The surface this binder covers is a hydrophobic patch, formed largely by strands and flanked by a loop carrying an exposed isoleucine and an aspartate. It belongs to a CheW-like domain-containing protein from Gammaproteobacteria, and the binder was a nanobody. All structures and binding outcomes here came from a model, so experiments might show something different.

The target sequence: MSDNSQALSCVMIPMNGRQLLLPNVSIAEVVDYASTDAGTNTPEWLVGYLNWRGLNLPVISYDAANGATLTIPGDNRGRIVVLNTIGDEHQKVPFMAMVTQGIPSQARLSEEQIRKLDGDTGPADLMQVEVEGDTAWIPNLEYLESLAAEVAH

The starting nanobody: DVQLVESGGGLVQPGGSLRLSCAASGFVLLIQVMGWFRQAPGKEREFIGAIRIVSGKTYYAVSEKGRFTISRDNSKNTLYLQMNSLRPEDTAVYYCAAALSGSGTFTEEMFHYWGQGTLVTVSS

The two are predicted to dock like this:
């Protein structure tokens, strides 16, 4: 069976010291990182807001939402990924955004190239996987979307 | 890719019950939603209900409230549809579907993978 006939288009998203795996269909757009402020008295995981196609999207830090320290990407390294939401809050928050620590990359992956690992997971993780010999995490999108919904306008 | 295989269809008398199964295989780790649709002859494919994989929350079409129950076997990536009090108008091909992302509206277009269907016939 050829890899092309059974492969899924995926995106690998760099975060702090790890990468996320998502299907390509989850990604609405990747835009340049621009510094922003969340304001005062806001959750640590809220980076700020992005004006995107007439919408004011919350920008979440996966790392902070997962219990790590908030990390702002360095010059020329980070992006903002806009995601299609999948959870119960979709009608209120059809899109959300996440800051990245590097440029997301595409990969076509078959079942044989991915296997589940028994690693520890934080609240923003569903599972750890091995992807072609590298480690990645599948994020808990419903959890991250629930956070975005708390701060959405 | 993801492969979905329905089973459990067949002939049943009005008032009877039937349980359909859908086995998911392949690249199942990224599935976020699974659901059931049906298509009667000459009609458009109709949403029956869905389950969100992580939360386990179920959703049903308004017209099917109370007669059908969706459940999932956490260990086997298998989705079930329990159908009770079947009527002749329930005769259709029943489809399992899966989504990698989507919206809170469970339209046909939000589902990325589909099974081949299993025929349910309700008649005397």
């Amino acid at each position: 069976m050829s890899d092309n006939s059974q492969a899924l288009s995926c995106v690998m998203i760099p975060m702090n010291g790890r990468q996320l795996l998502l299907p390509n269909v989850s990604i609405a757009e990747v835009v340049d990182y621009a510094s922003t402020d969340a304001g005062t008295n806001t959750p640590e995981w809220l980076v700020g807001y992005l004006n995107w196609r007439g919408l004011n999207l919350p920008v979440i830090s996966y790392d902070a939402a997962n219990g790590a320290t908030l990390t702002i990407p360095g010059d020329n390294r980070g992006r903002i990924v806009v995601l299609n939401t999948i959870g119960d809050e979709h009608q209120k928050v059809p899109f959300m955004a996440m800051v990245t620590q590097g440029i997301p990359s595409q990969a076509r992956l078959s079942e044989e190239q991915i296997r589940k690992l028994d690693g520890d997971t934080g609240p923003a993780d569903l599972m750890q996987v091995e992807v072609e010999g590298d480690t990645a995490w599948i994020p808990n999108l419903e959890y991250l979307e629930s956070l975005a919904a708390e701060v959405a306008h | 890719d993801v492969q979905l295989v329905e089973s459990g269809g067949g002939l049943v008398q009005p008032g009877g019950s039937l349980r359909l199964s859908c086995a998911a295989s392949g690249f199942v780790l990224l599935i976020q939603v699974m659901g059931w649709f049906r298509q009667a002859p000459g009609k458009e494919r109709e949403f029956i209900g869905a389950i969100r994989i992580v939360s386990g929350k179920t959703y049903y079409a308004v017209s099917e409230k109370g007669r059908f129950t969706i459940s999932r076997d956490n260990s086997k990536n298998t989705l079930y549809l329990q159908m009770n009090s079947l009527r002749p108008e329930d005769t259709a091909v029943y489809y399992c579907a899966a989504a990698l992302s989507g919206s809170g509206t469970f339209t046909e277009e939000m589902f990325h993978y589909w099974g081949q269907g299993t025929l349910v016939t309700v008649s005397s």

Numbering runs sequentially along each chain, without an antibody scheme. At the start, the nanobody's Phe27, Leu29 and Leu30 in CDR1 and Leu100 in CDR3 lay on the patch, while Arg52 and Lys57 in CDR2 formed salt bridges with target Asp88. Each variant was made from, and compared with, the best design so far, the incumbent.

## Variant 1: positions 27 and 102

With tryptophan in place of Phe27 and asparagine in place of Gly102, the nanobody was predicted to bind worse. Phe27 had rested against target Leu8, Cys10, Leu109 and Ile114, while Gly102 only grazed the flanking loop. No reliable pose emerged, so the cause stayed open: the larger ring may have been crowded, or CDR3 may have needed glycine's flexibility.

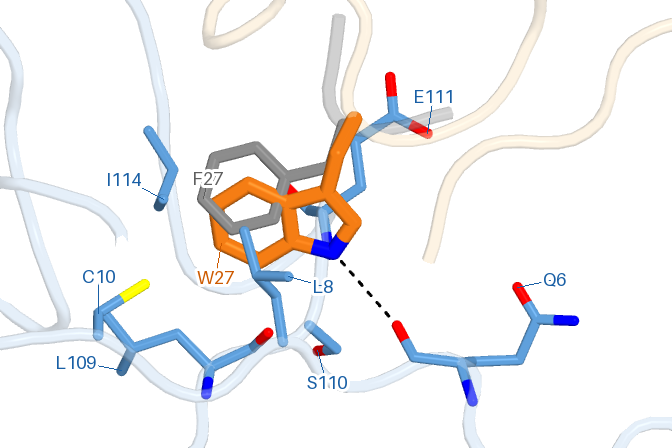
Tryptophan (orange) in place of Phe27 (gray), with target residues in blue, including Leu8, Cys10 and Ile114. In every panel, a dashed line is a polar contact in that particular model; some don't hold up in repeat predictions, and the text doesn't count them.

## Variant 2: positions 100 and 101

Threonine in place of Leu100, together with methionine in place of Ser101, gave worse predicted binding. Leu100 had covered target Leu8, Pro23 and Val25, whereas Ser101 made little contact. A shorter, more polar threonine might cover that patch poorly, but the variant could not be placed with confidence, and neither substitution was isolated.

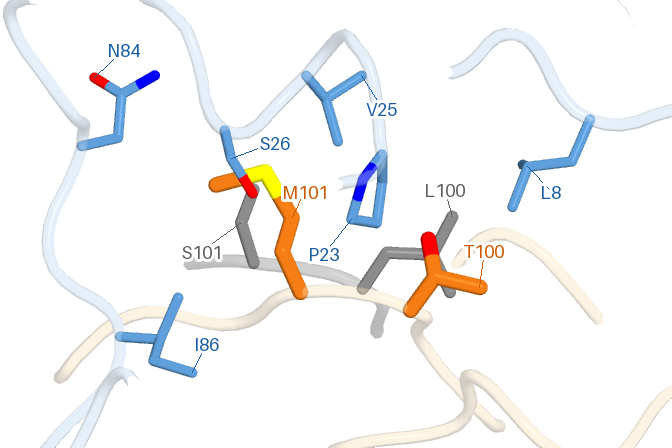
Threonine in place of Leu100 and methionine in place of Ser101, with target Leu8, Pro23, Val25 and Ile86.

## Variant 3: positions 30 and 32

A variant with methionine in place of Leu30 and leucine in place of Gln32 was predicted to bind better, and became the incumbent. Met30 kept the contacts with target Pro23 and Ile138 and added Leu8, Leu21 and Leu22. Leu32 met target Ile86 as glutamine had, but with a wholly nonpolar side chain. Longer reach, a closer hydrophobic match, or both could explain the gain.

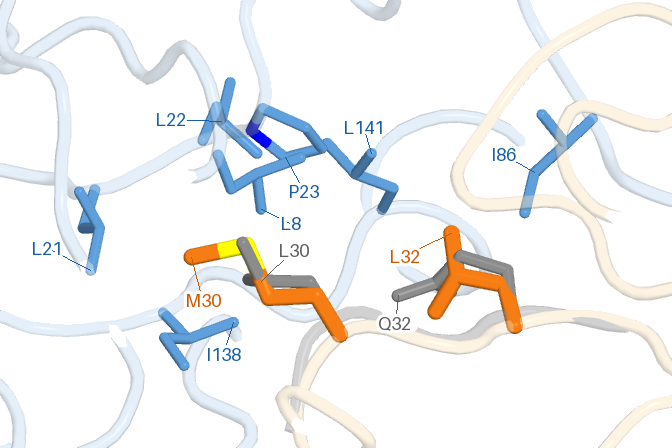
Methionine in place of Leu30 and leucine in place of Gln32, with target Leu8, Leu21, Pro23 and Ile86.

## Variant 4: position 29

Phenylalanine in place of Leu29 left predicted binding about the same, and the incumbent stayed. The ring extended a contact with target Met127 to Ile114 and Ile138, but binder Met30 lost target Leu22, perhaps offsetting the benefit.

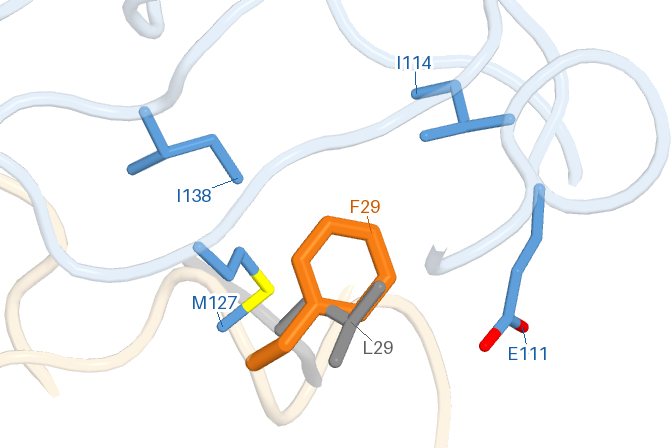
Phenylalanine in place of Leu29, with target Ile114, Met127 and Ile138.

## Variant 5: position 52

With glutamine in place of Arg52, the nanobody was predicted to bind far better, and the substitution was kept. Arginine had paired with target Asp88 and hydrogen-bonded to the Ile86 backbone. Glutamine instead lay against target Ile86 and Glu142, and binder Val54 and Ser55 gained backbone hydrogen bonds to that glutamate. The smaller side chain seemingly let CDR2 settle against the helix bearing Glu142, outweighing the loss of both the salt bridge and binder Tyr59's hydrogen bond to Asp88.

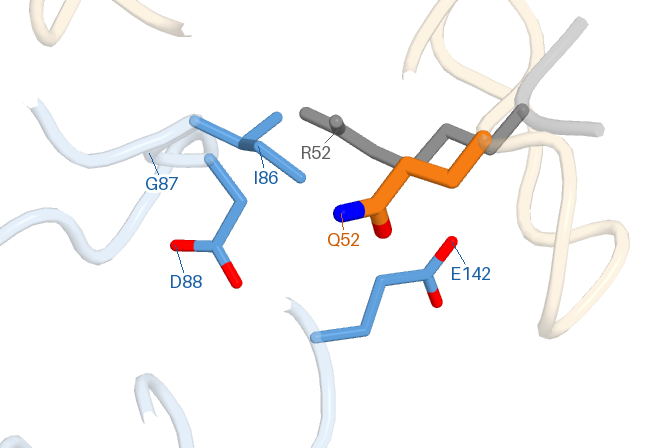
Glutamine in place of Arg52, with target Ile86, Asp88 and Glu142.

## Variant 6: positions 29 and 52

Phenylalanine in place of both Leu29 and Gln52 made predicted binding worse. Phe29 made the same contacts as before, but Phe52 traded target Ile86 and Glu142 for Gly87, and binder His112 lost target Val25. Since Phe29 had been neutral earlier, the bulky ring at position 52 was the likelier cause.

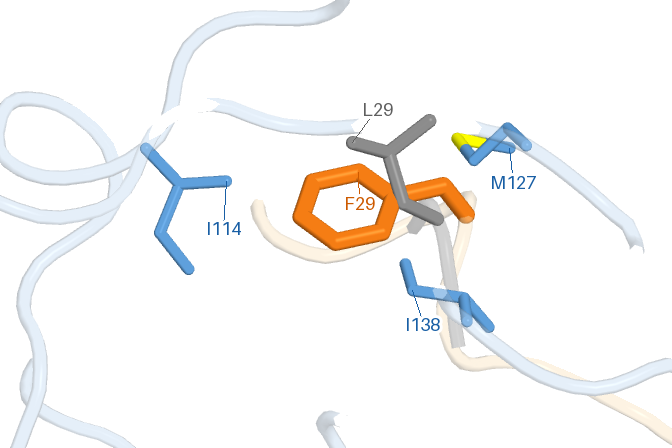
Phenylalanine in place of Leu29, with target Ile114, Met127 and Ile138.

## Variant 7: positions 33 and 110

Given phenylalanine in place of both Val33 and Met110, the design was predicted to bind far worse. Phe33 touched target Ile86 just as valine had, and Phe110 found no lasting partner. Meanwhile, binder Gln52 lost Ile86, and binder Val54 lost its packing and hydrogen bond with target Glu142. Added bulk at either position may have displaced CDR2.

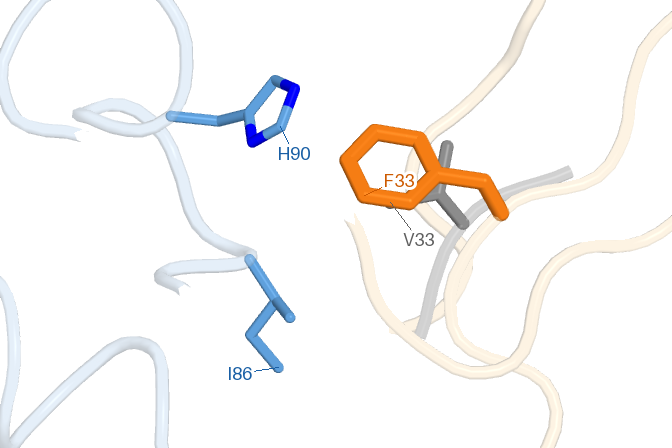
Phenylalanine in place of Val33, with target Ile86 and His90.

## Variant 8: positions 29 and 106

Phenylalanine in place of Leu29, paired with tyrosine in place of Phe106, was predicted to bind better, and both were carried forward. Phe29 again spanned target Ile114, Met127 and Ile138, while Tyr106 only brushed target Ile86 and Gly87. The contacts did not clearly explain the gain. Phe29 alone had been neutral in an earlier incumbent, so neither substitution could take sole credit.

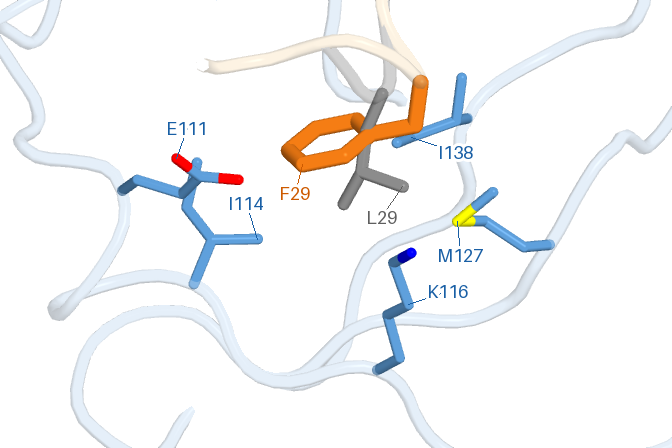
Phenylalanine in place of Leu29, with target Ile114, Lys116, Met127 and Ile138.

## Variant 9: positions 27 and 34

Leucine in place of Phe27 and glutamate in place of Met34 yielded a variant predicted to bind worse. By now Phe27 lay against target Leu8, Ser110, Glu111 and Ile114, with a backbone hydrogen bond to Glu111. Leucine kept only the packing against Leu8 and Glu111. Position 34 had no stable target contact before or after, but it usually points into a nanobody's core, where a charge would be costly.

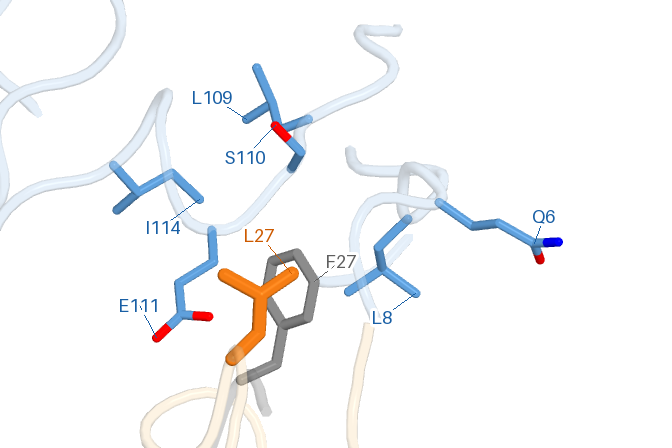
Leucine in place of Phe27, with target Leu8, Ser110, Glu111 and Ile114.

## Variant 10: position 103

With glutamine in place of Ser103, predicted binding worsened. The hydrogen bond between this residue's backbone and that of target Thr85 survived, and glutamine added a contact with target Asn84. Binder Tyr59 even regained target Asp88, so the contacts left the decline unexplained.

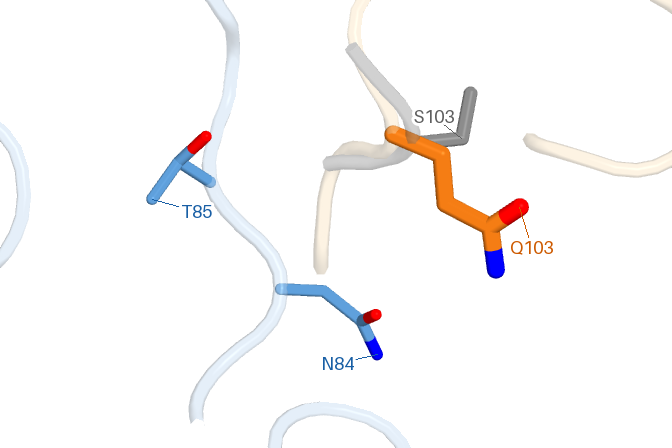
Glutamine in place of Ser103, with target Asn84 and Thr85.

## Variant 11: position 27

Leucine in place of Phe27, this time alone, was predicted to bind about as well as the incumbent, which stayed. Leucine held target Leu8, Ser110 and Glu111 while giving up Ile114 and the backbone hydrogen bond. An aromatic ring therefore seemed dispensable, which pointed to binder Glu34 as the liability in variant 9.

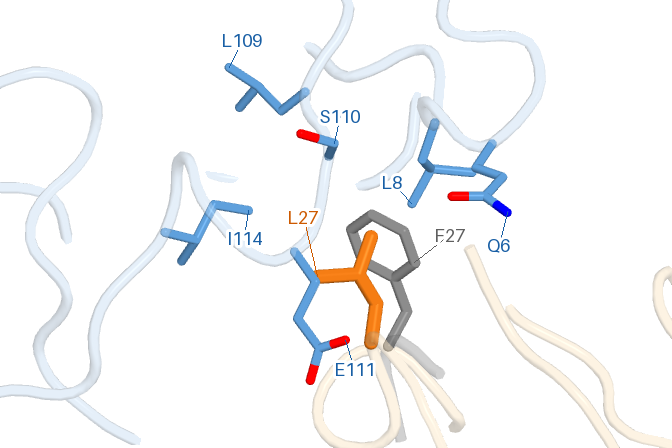
Leucine in place of Phe27, with target Leu8, Ser110, Glu111 and Ile114.

## Variant 12: positions 27 and 100

The combination of isoleucine in place of Phe27 and arginine in place of Leu100 was predicted to bind far worse. It had no dependable pose. Leu100 had sat on target Leu8 and Pro23, a nonpolar surface unlikely to welcome a charge, though isoleucine's branching near the backbone might also have fitted poorly.

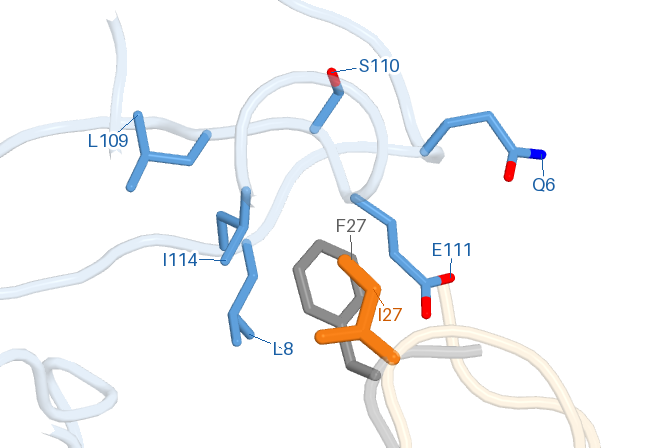
Isoleucine in place of Phe27, laid onto the earlier design's pose, with target Leu8, Glu111 and Ile114.

## Variant 13: position 109

Serine in place of Glu109 led to worse predicted binding. Neither side chain consistently touched the target, and binder Tyr59 and Gly102 gained hydrogen bonds to target Asp88 and Thr85, respectively. The contacts offered no explanation, although an effect on the shape of CDR3 was possible.

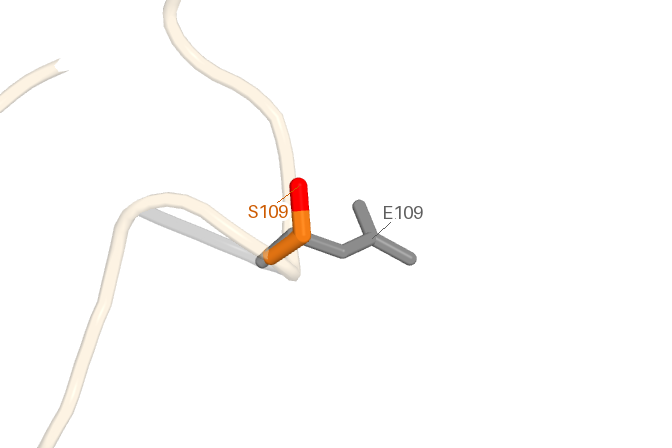
Serine in place of Glu109, with no target residue near enough to draw.

## Variant 14: position 27

With glutamine in place of Phe27, the nanobody was predicted to bind far worse. The model could no longer place it reliably. Because leucine had been tolerated, the likely problem was putting a polar amide where the ring had covered target Leu8 and its neighbors.

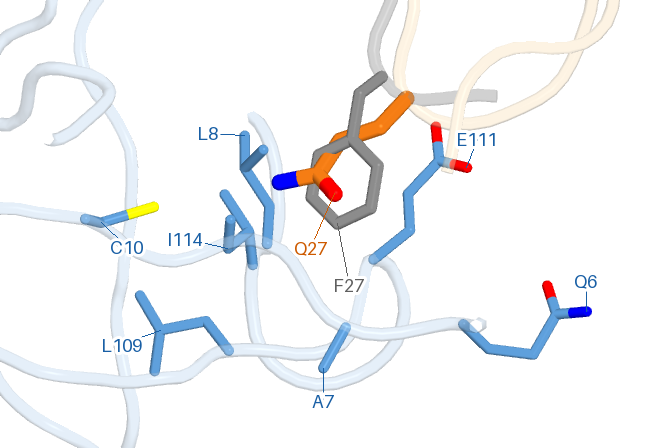
Glutamine in place of Phe27, laid onto the earlier design's pose, with target Leu8, Cys10 and Ile114.

## Variant 15: positions 27 and 54

Arginine in place of Phe27 and lysine in place of Val54 made predicted binding far worse, and the pose changed. Arg27 exchanged the ring's packing for hydrogen bonds to the backbones of target Glu111 and Ile114. Lys54 kept target Leu126 but lost Glu142. Both positions had touched glutamates, yet neither new charge formed a salt bridge, and either could have caused the decline.

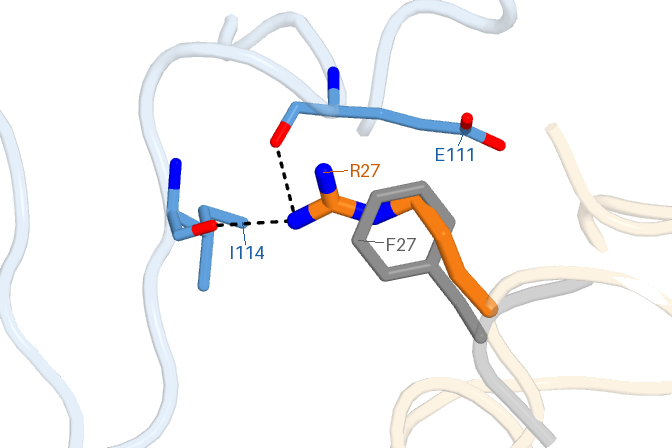
Arginine in place of Phe27, with the old binder laid onto the new pose beside target Glu111 and Ile114.

## The final design and the target's preferences

The best design was variant 8: DVQLVESGGGLVQPGGSLRLSCAASGFVFMILVMGWFRQAPGKEREFIGAIQIVSGKTYYAVSEKGRFTISRDNSKNTLYLQMNSLRPEDTAVYYCAAALSGSGTYTEEMFHYWGQGTLVTVSS

It carried Phe29, Met30, Leu32, Gln52 and Tyr106, and was predicted to bind far better than the starting nanobody, with moderate confidence in the modelled interface.

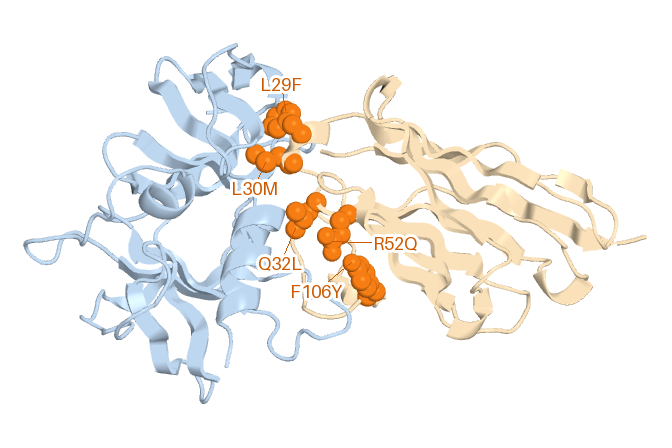
The final complex, with the target pale blue, the binder pale orange and side chains that differ from the start as orange spheres.

The predictions favored hydrophobic cover over target Leu8, Pro23, Ile114, Met127 and Ile138. On the binder, that meant phenylalanine or leucine at 27 and 29, methionine at 30 and leucine at 100, with Leu32 and Val33 against target Ile86. Met30 and Leu32 were supported only as a pair, and Tyr106 only alongside Phe29.

Around that patch, they favored glutamine over arginine or phenylalanine at binder position 52, with the backbone of residues 53 to 55 hydrogen-bonded to target Glu142. Binder Lys57 paired with target Asp88, and the CDR3 backbone met target Thr85, where binder Ser103 did better than glutamine.

They argued against a polar side chain at binder position 27 and, less directly, against polar or charged residues at 100, lysine at 54, and added bulk at 33 or 110. They also favored keeping binder Met34 and Glu109, even though neither made lasting contact with the target.